Researcher: The site is a stretch of target strands and loops where greasy side chains lie among charged ones, so a binder has to cover nonpolar surface while satisfying the polar groups around it. The target is the RCK C-terminal domain of the putative transport protein VV1438 from Vibrio vulnificus.

Target sequence: KEVFDRNLLDLRIVEEEIVVKSDAIAGKRLSDLNLSEYGCFLNRVIRAQIEMPMDLDIVLAKGDILQVSGEKSRVHGLAERIGF

Starting nanobody: DVQLVESGGGLVQAGGSLRLSCAASGFTASTHLTYWGRQAPGKGREWVSGINRGQLQIYYASSVKGRFTISRDNAKNTLYLQMNNLKPEDTALYYCATILRDGGSRYGSRNYWGQGTQVTVSS

Here is the predicted structure of the unmutated complex.
Amino acid sequence: KEVFDRNLLDLRIVEEEIVVKSDAIAGKRLSDLNLSEYGCFLNRVIRAQIEMPMDLDIVLAKGDILQVSGEKSRVHGLAERIGF
Amino acid sequence: DVQLVESGGGLVQAGGSLRLSCAASGFTASTHLTYWGRQAPGKGREWVSGINRGQLQIYYASSVKGRFTISRDNAKNTLYLQMNNLKPEDTALYYCATILRDGGSRYGSRNYWGQGTQVTVSS
Repeated sequence: KEVFDRNLLDLRIVEEEIVVKSDAIAGKRLSDLNLSEYGCFLNRVIRAQIEMPMDLDIVLAKGDILQVSGEKSRVHGLAERIGF
Repeated sequence: DVQLVESGGGLVQAGGSLRLSCAASGFTASTHLTYWGRQAPGKGREWVSGINRGQLQIYYASSVKGRFTISRDNAKNTLYLQMNNLKPEDTALYYCATILRDGGSRYGSRNYWGQGTQVTVSS
């Protein structure tokens, strides 16, 4: 019942963790990010091993871990701009 | 077992509407990214729309934004795609999908797709 679709190899949705290392993102509020418009979803923010409440408009900091999902090339492009 | 079963496709005239459904089982849709893709004849696969776990972050491809609406009924574990103002270029096999961590896999997460439902839009 699991469907492996080898014919869909050109569309890859991934879920990855990105460490915030860039000043472009550090210091921004969650509400200032428009990631979903670019096809990247922010699932959670982890700071000091604690998942931060996403219903608060927290300010991102270097060392925060962003769990992001979306199309592979878009997620990897985001990672290159803000961290690993 | 993970299963995704699409329904609601069919033949419709341009300008018309259809509502696609995707019944999910073997996982909880509200805790994962769930999405609709499509494949038109002779073209690659396109990510049409997605809805994220818990936070209702929503993506639409530019070709469908303003015309299509994704939603999810968590109690029924079912994903929907409301398609309005359909155009001939929307003709495609529409499939729903999710990304799940494949237990024991060193790659982490894996996409799972249903068999799809055909939408044909005539002029």

Modeller: All structures and binding changes here are computed predictions, with nothing measured in the lab. Residues are numbered sequentially along each chain, without an antibody scheme. Each variant is compared with the reference, the best design so far.

Researcher: True or false: the binder with I to M at position 99 and N to Y at position 111 binds less tightly than the start.

Modeller: False; predicted binding is roughly equal, so the reference stays. In CDR3, I99 rests against target V14 and N111 hydrogen-bonds to the backbone of target I13. Both replacements only graze the target, but the binder shifts and its R45 gains a salt bridge to target D5, which may help compensate.

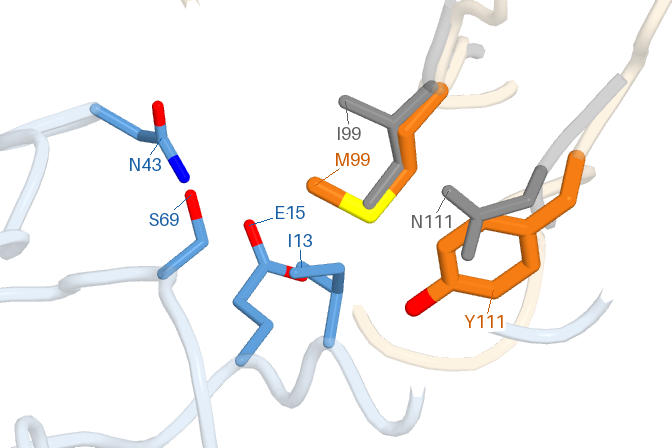
I to M at position 99 and N to Y at position 111 near target I13, E15, N43 and S69, with the old binder overlaid on the new pose, old side chains gray, new ones orange and target residues blue. Throughout, dashed lines are the polar contacts of just the one model drawn; some don't hold up in repeat predictions, and the text doesn't count them.

Researcher: Verdict on N to W at position 111?

Modeller: Strongly detrimental, as predicted. N111 bonds to the target backbone, whereas this variant cannot be placed reliably. Tyrosine has just given up that bond at no net cost, so tryptophan's size or shape may be the trouble.

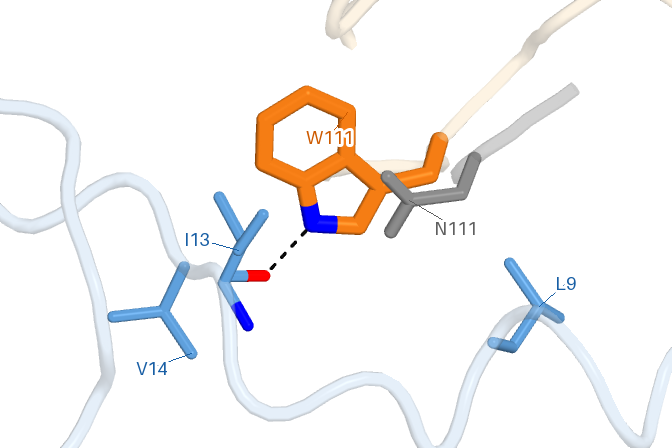
N to W at position 111, with target L9, I13 and V14.

Researcher: Would Q to I at position 57 with N to K at position 111 hurt the binder's grip?

Modeller: Yes, it is expected to weaken greatly. Q57 in CDR2 lies against target F41 and L42 and bonds to the L42 backbone. Both replacements remove an amide that holds the target backbone, and no dependable pose remains. This pair cannot tell us which matters more.

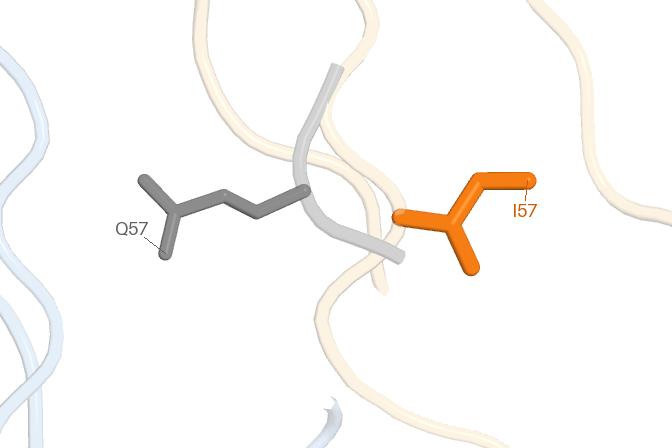
Q to I at position 57, overlaid on the new pose, with no target residue near enough to draw.

Researcher: Is S to P at position 109 likely to strengthen binding?

Modeller: Yes, slightly, in the prediction, and this becomes the reference. The CDR3 serine only brushes target E15, while proline settles against it. The ring may add contact surface and steady the loop.

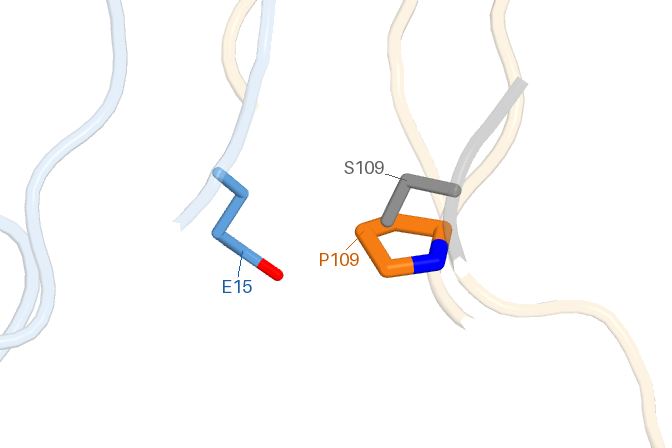
S to P at position 109, with target E15.

Researcher: What does Q to I at position 57 alone do to the strength of the complex?

Modeller: It sharply weakens the modelled complex, leaving no reliable pose. Isoleucine could offer nonpolar surface to target F41 and L42, but its side chain cannot make glutamine's hydrogen bond to the L42 backbone. That bond, or glutamine's unbranched reach, probably matters.

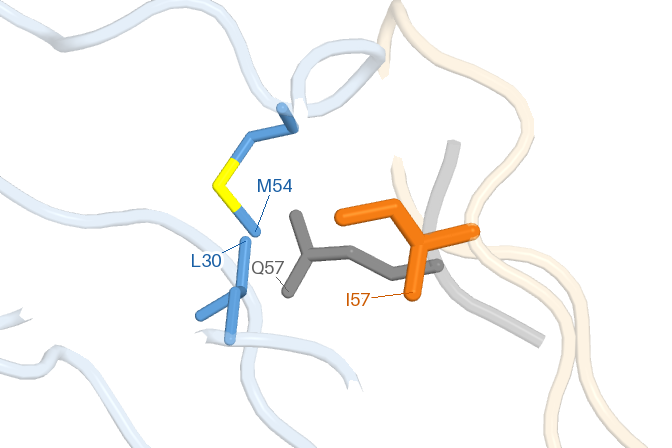
Q to I at position 57, overlaid on the new pose, with target L30 and M54.

Researcher: True or false: N to Y at position 111 with Y to F at position 112 loosens binding.

Modeller: False; computed binding is about the same, and neither is kept. Y111 trades the bond to target I13 for bonds to the backbone of target V3 and E15, plus contact with L9 and V14. Its CDR3 neighbour, previously without a steady partner, now meets target K1 and E2. Binder N52 loses its bond to target N43, so gains and losses may cancel.

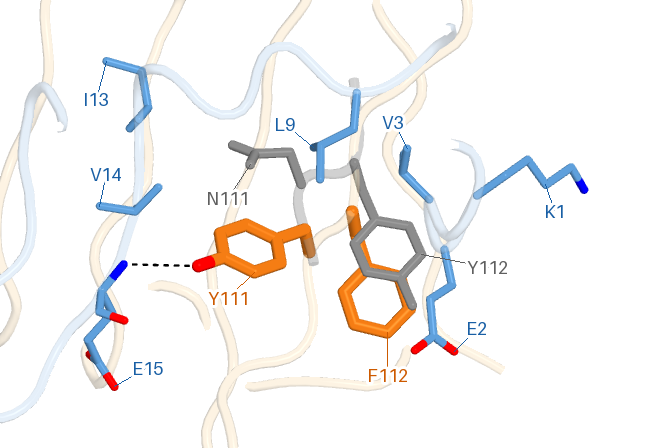
N to Y at position 111 and Y to F at position 112, with target K1, E2, V3, L9, I13, V14 and E15.

Researcher: Verdict on R to G at position 53?

Modeller: Detrimental to predicted binding. In the reference, this CDR2 arginine leans on target N43, bonds to its backbone and forms a salt bridge with target E51. Glycine keeps none of that, and the pose shifts. Those losses seem to outweigh any relief from moving a positive charge away from target R44.

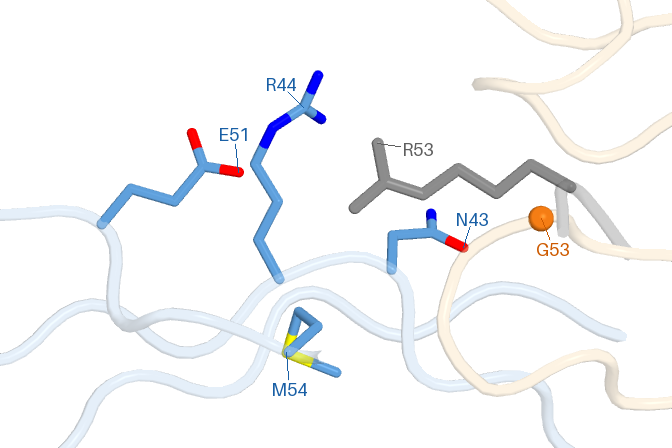
R to G at position 53, with target N43, R44, E51 and M54.

Researcher: Would G to V at position 50 hurt the grip?

Modeller: Yes, it is predicted to weaken binding. G50 in CDR2 just reaches target F41, and with valine the binder finds no convincing placement. A branched side chain may crowd the binder residues gathered around that ring.

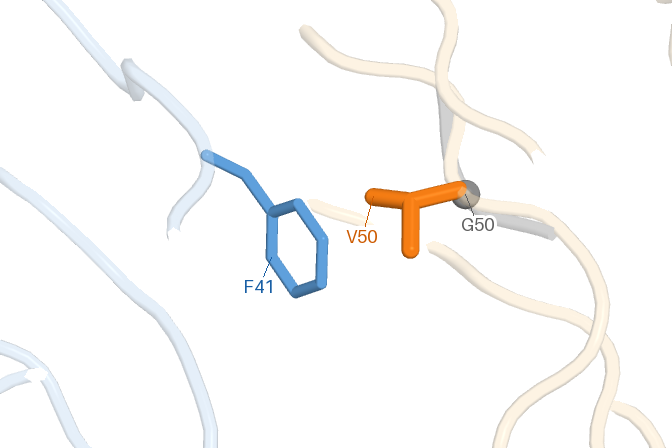
G to V at position 50, overlaid on the new pose, with target F41.

Researcher: Is P to G at position 109 likely to strengthen binding?

Modeller: No, the prediction is weaker binding. Glycine swaps proline's packing against target E15 for a backbone hydrogen bond to it. Although polar contacts appear elsewhere, binder I99 comes away from target I13 and V14. A more flexible CDR3 may hold that nonpolar patch less well.

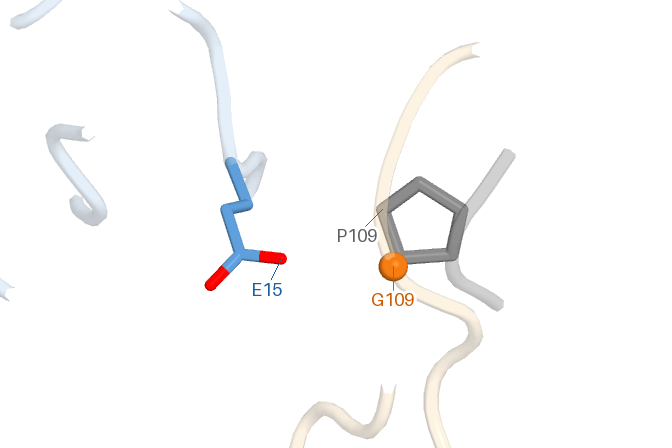
P to G at position 109, with target E15.

Researcher: What does N to T at position 52 do to the complex?

Modeller: It weakens it greatly in the prediction, with no trustworthy pose. N52 in CDR2 sits against target F41 and hydrogen-bonds to target N43. Threonine is also polar, but it is shorter and branches earlier, so it probably cannot do both jobs.

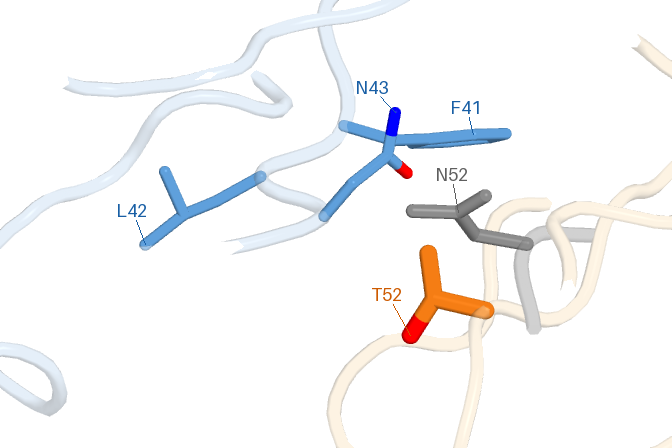
N to T at position 52, with target F41, L42 and N43.

Researcher: True or false: the variant with N to L at position 52 and G to S at position 54 binds less tightly.

Modeller: True, far less tightly as modelled, and its placement is uncertain. Leucine is close to asparagine in size but lacks the amide that bonds to target N43. Binder G54 has no lasting target contact, yet serine could alter the CDR2 turn, so neither replacement can be singled out.

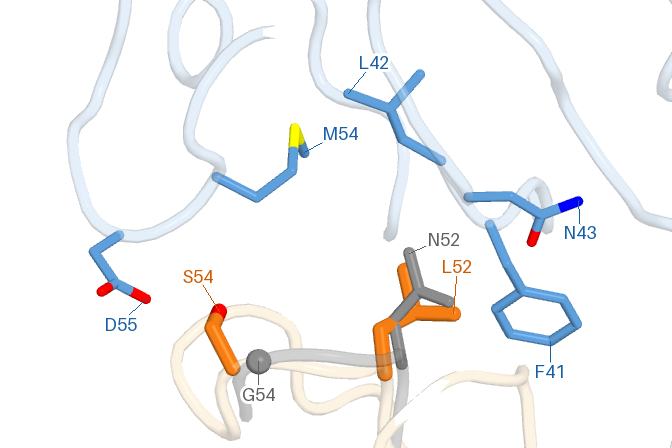
N to L at position 52 and G to S at position 54, overlaid on the new pose, with target F41, L42, N43, M54 and D55.

Researcher: Verdict on I to L at position 99?

Modeller: Beneficial in the prediction, and L99 joins P109 in the reference. Isoleucine contacts target I13, V14 and E15, while leucine here keeps only I13. Binder R53 also leaves both the repulsion of target R44 and the attraction of E51. Leucine's shape may fit more comfortably, but the contacts do not explain the gain.

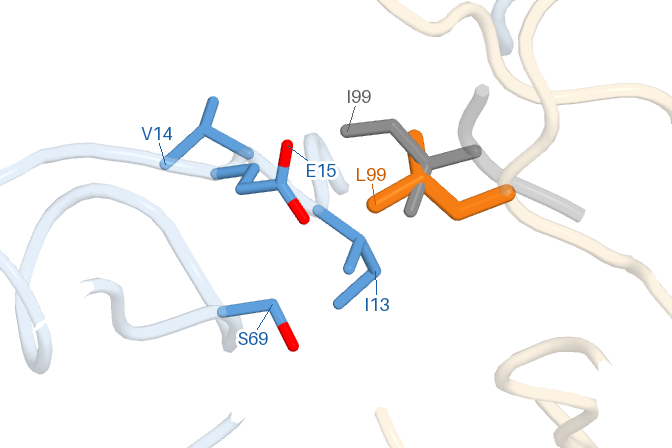
I to L at position 99, with target I13, V14, E15 and S69.

Researcher: Would P to N at position 109 hurt the grip?

Modeller: No, predicted binding holds steady, and the reference keeps proline. Asparagine hydrogen-bonds to target E15 where proline rests against it, and binder R53 gains a salt bridge to the same glutamate. The two arrangements seem comparable.

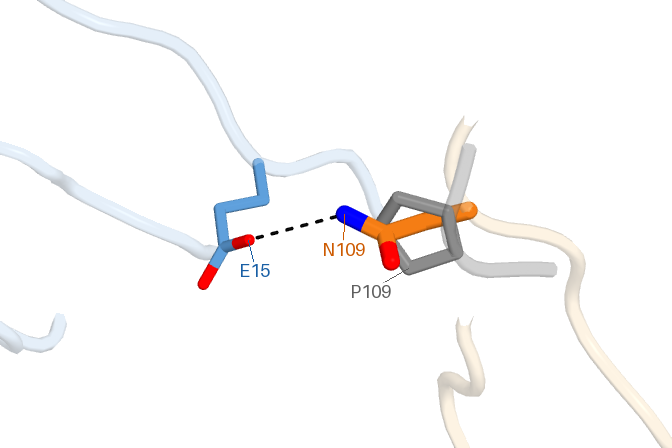
P to N at position 109, with target E15.

Researcher: Is I to L at position 58 likely to strengthen binding?

Modeller: No, it is predicted to be neutral and is not kept. Either side chain at this CDR2 position only skims target S36 and F41, which probably leaves little to gain from reshaping it.

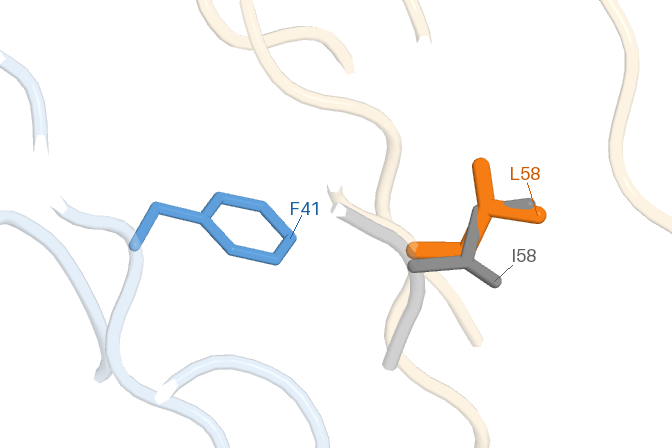
I to L at position 58, with target F41.

Researcher: What does N to T at position 52 do now that the binder carries L99?

Modeller: It again greatly weakens the computed complex, and no clear pose emerges. The improvement in CDR3 apparently cannot make up for disturbing asparagine's fit against target F41 and N43.

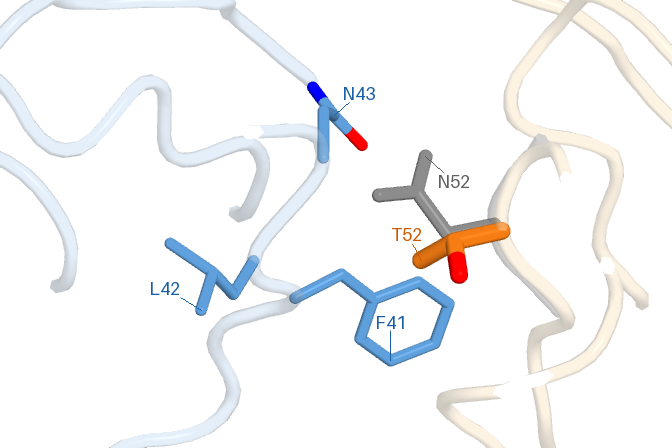
N to T at position 52, overlaid on the new pose, with target F41, L42 and N43.

Researcher: True or false: Y to I at position 35 with P to N at position 109 loosens binding.

Modeller: False; predicted binding is slightly tighter, and both enter the reference. In CDR1, isoleucine keeps tyrosine's contact with target I13, while N109 only brushes target E15. Binder L33 gains contact with target I13 and S69, as binder W47 leaves I13. Since N109 alone is neutral, the gain plausibly comes from the smaller I35, by itself or in combination.

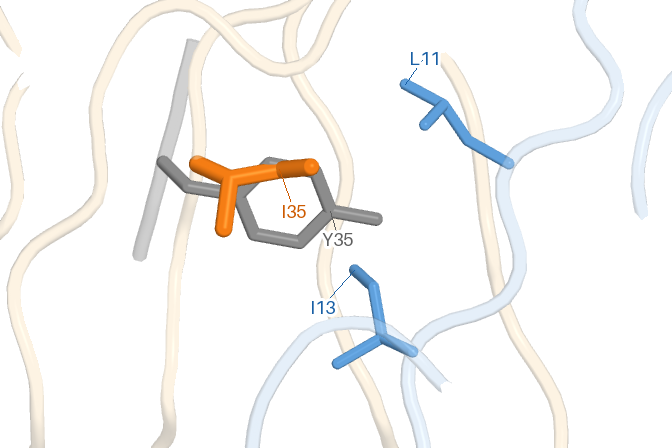
Y to I at position 35, with target L11 and I13.

Researcher: Verdict on I to M at position 51?

Modeller: Neutral as modelled, so isoleucine stays. Both residues make only glancing contact with target F41 from CDR2. Elsewhere, binder Q115 gains a hydrogen bond to target R6 and binder Y59 loses one to target R74, with no evident net effect.

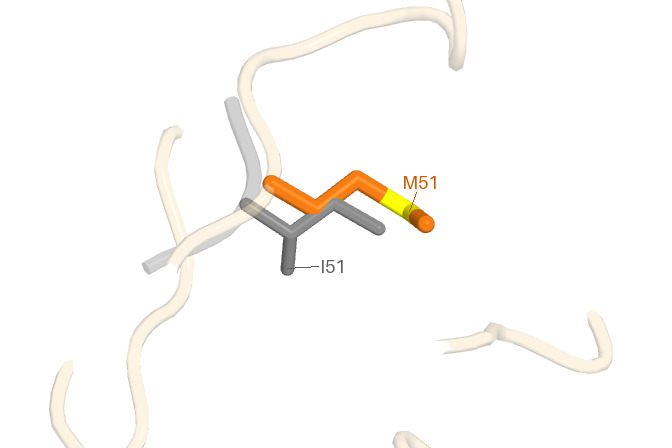
I to M at position 51, with no target residue near enough to draw.

Researcher: Which design comes out best overall?

Modeller: The one with Y to I at position 35, I to L at position 99 and S to N at position 109. Its predicted binding is far better than the start's, with moderate confidence in the interface.

Its sequence: DVQLVESGGGLVQAGGSLRLSCAASGFTASTHLTIWGRQAPGKGREWVSGINRGQLQIYYASSVKGRFTISRDNAKNTLYLQMNNLKPEDTALYYCATLLRDGGSRYGNRNYWGQGTQVTVSS

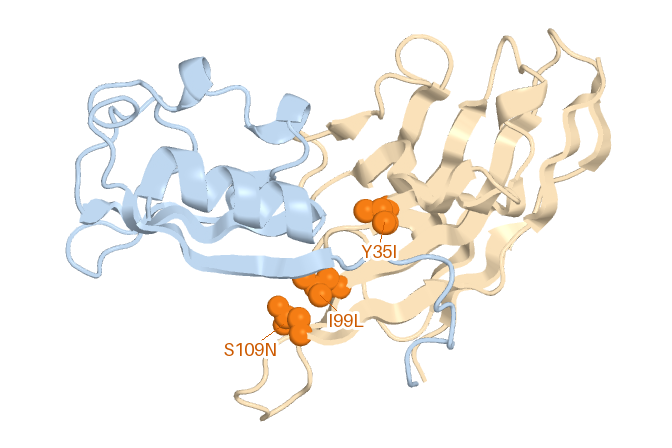
The whole final complex, with the target pale blue, the binder pale orange and side chains that differ from the start as orange spheres.

Researcher: So what does this target want from a binder?

Modeller: The predictions favor nonpolar cover over target L11, I13, V14 and F41, edged with well-placed hydrogen bonds. Binder L33, I35 and L99 supply aliphatic side chains around target I13, while binder W47 and Y59 bring aromatic rings to target F41. The framework also contributes Y95 and W113 against target L11, and R45 in a salt bridge with target D10.

In CDR2, they favor keeping the amides of N52 and Q57, which touch target F41 while bonding to target N43 and the L42 backbone, along with arginine at 53 and glycine at 50. In CDR3, proline or asparagine suits 109. Asparagine at 111 holds the target I13 backbone, though tyrosine is tolerated in the pairs tried.

They argue against threonine at 52, isoleucine at 57, valine at 50, tryptophan at 111, and glycine at 53 or 109. At this site, modest reshaping of the nonpolar side chains around target I13 fares better than replacing the polar ones beside target F41.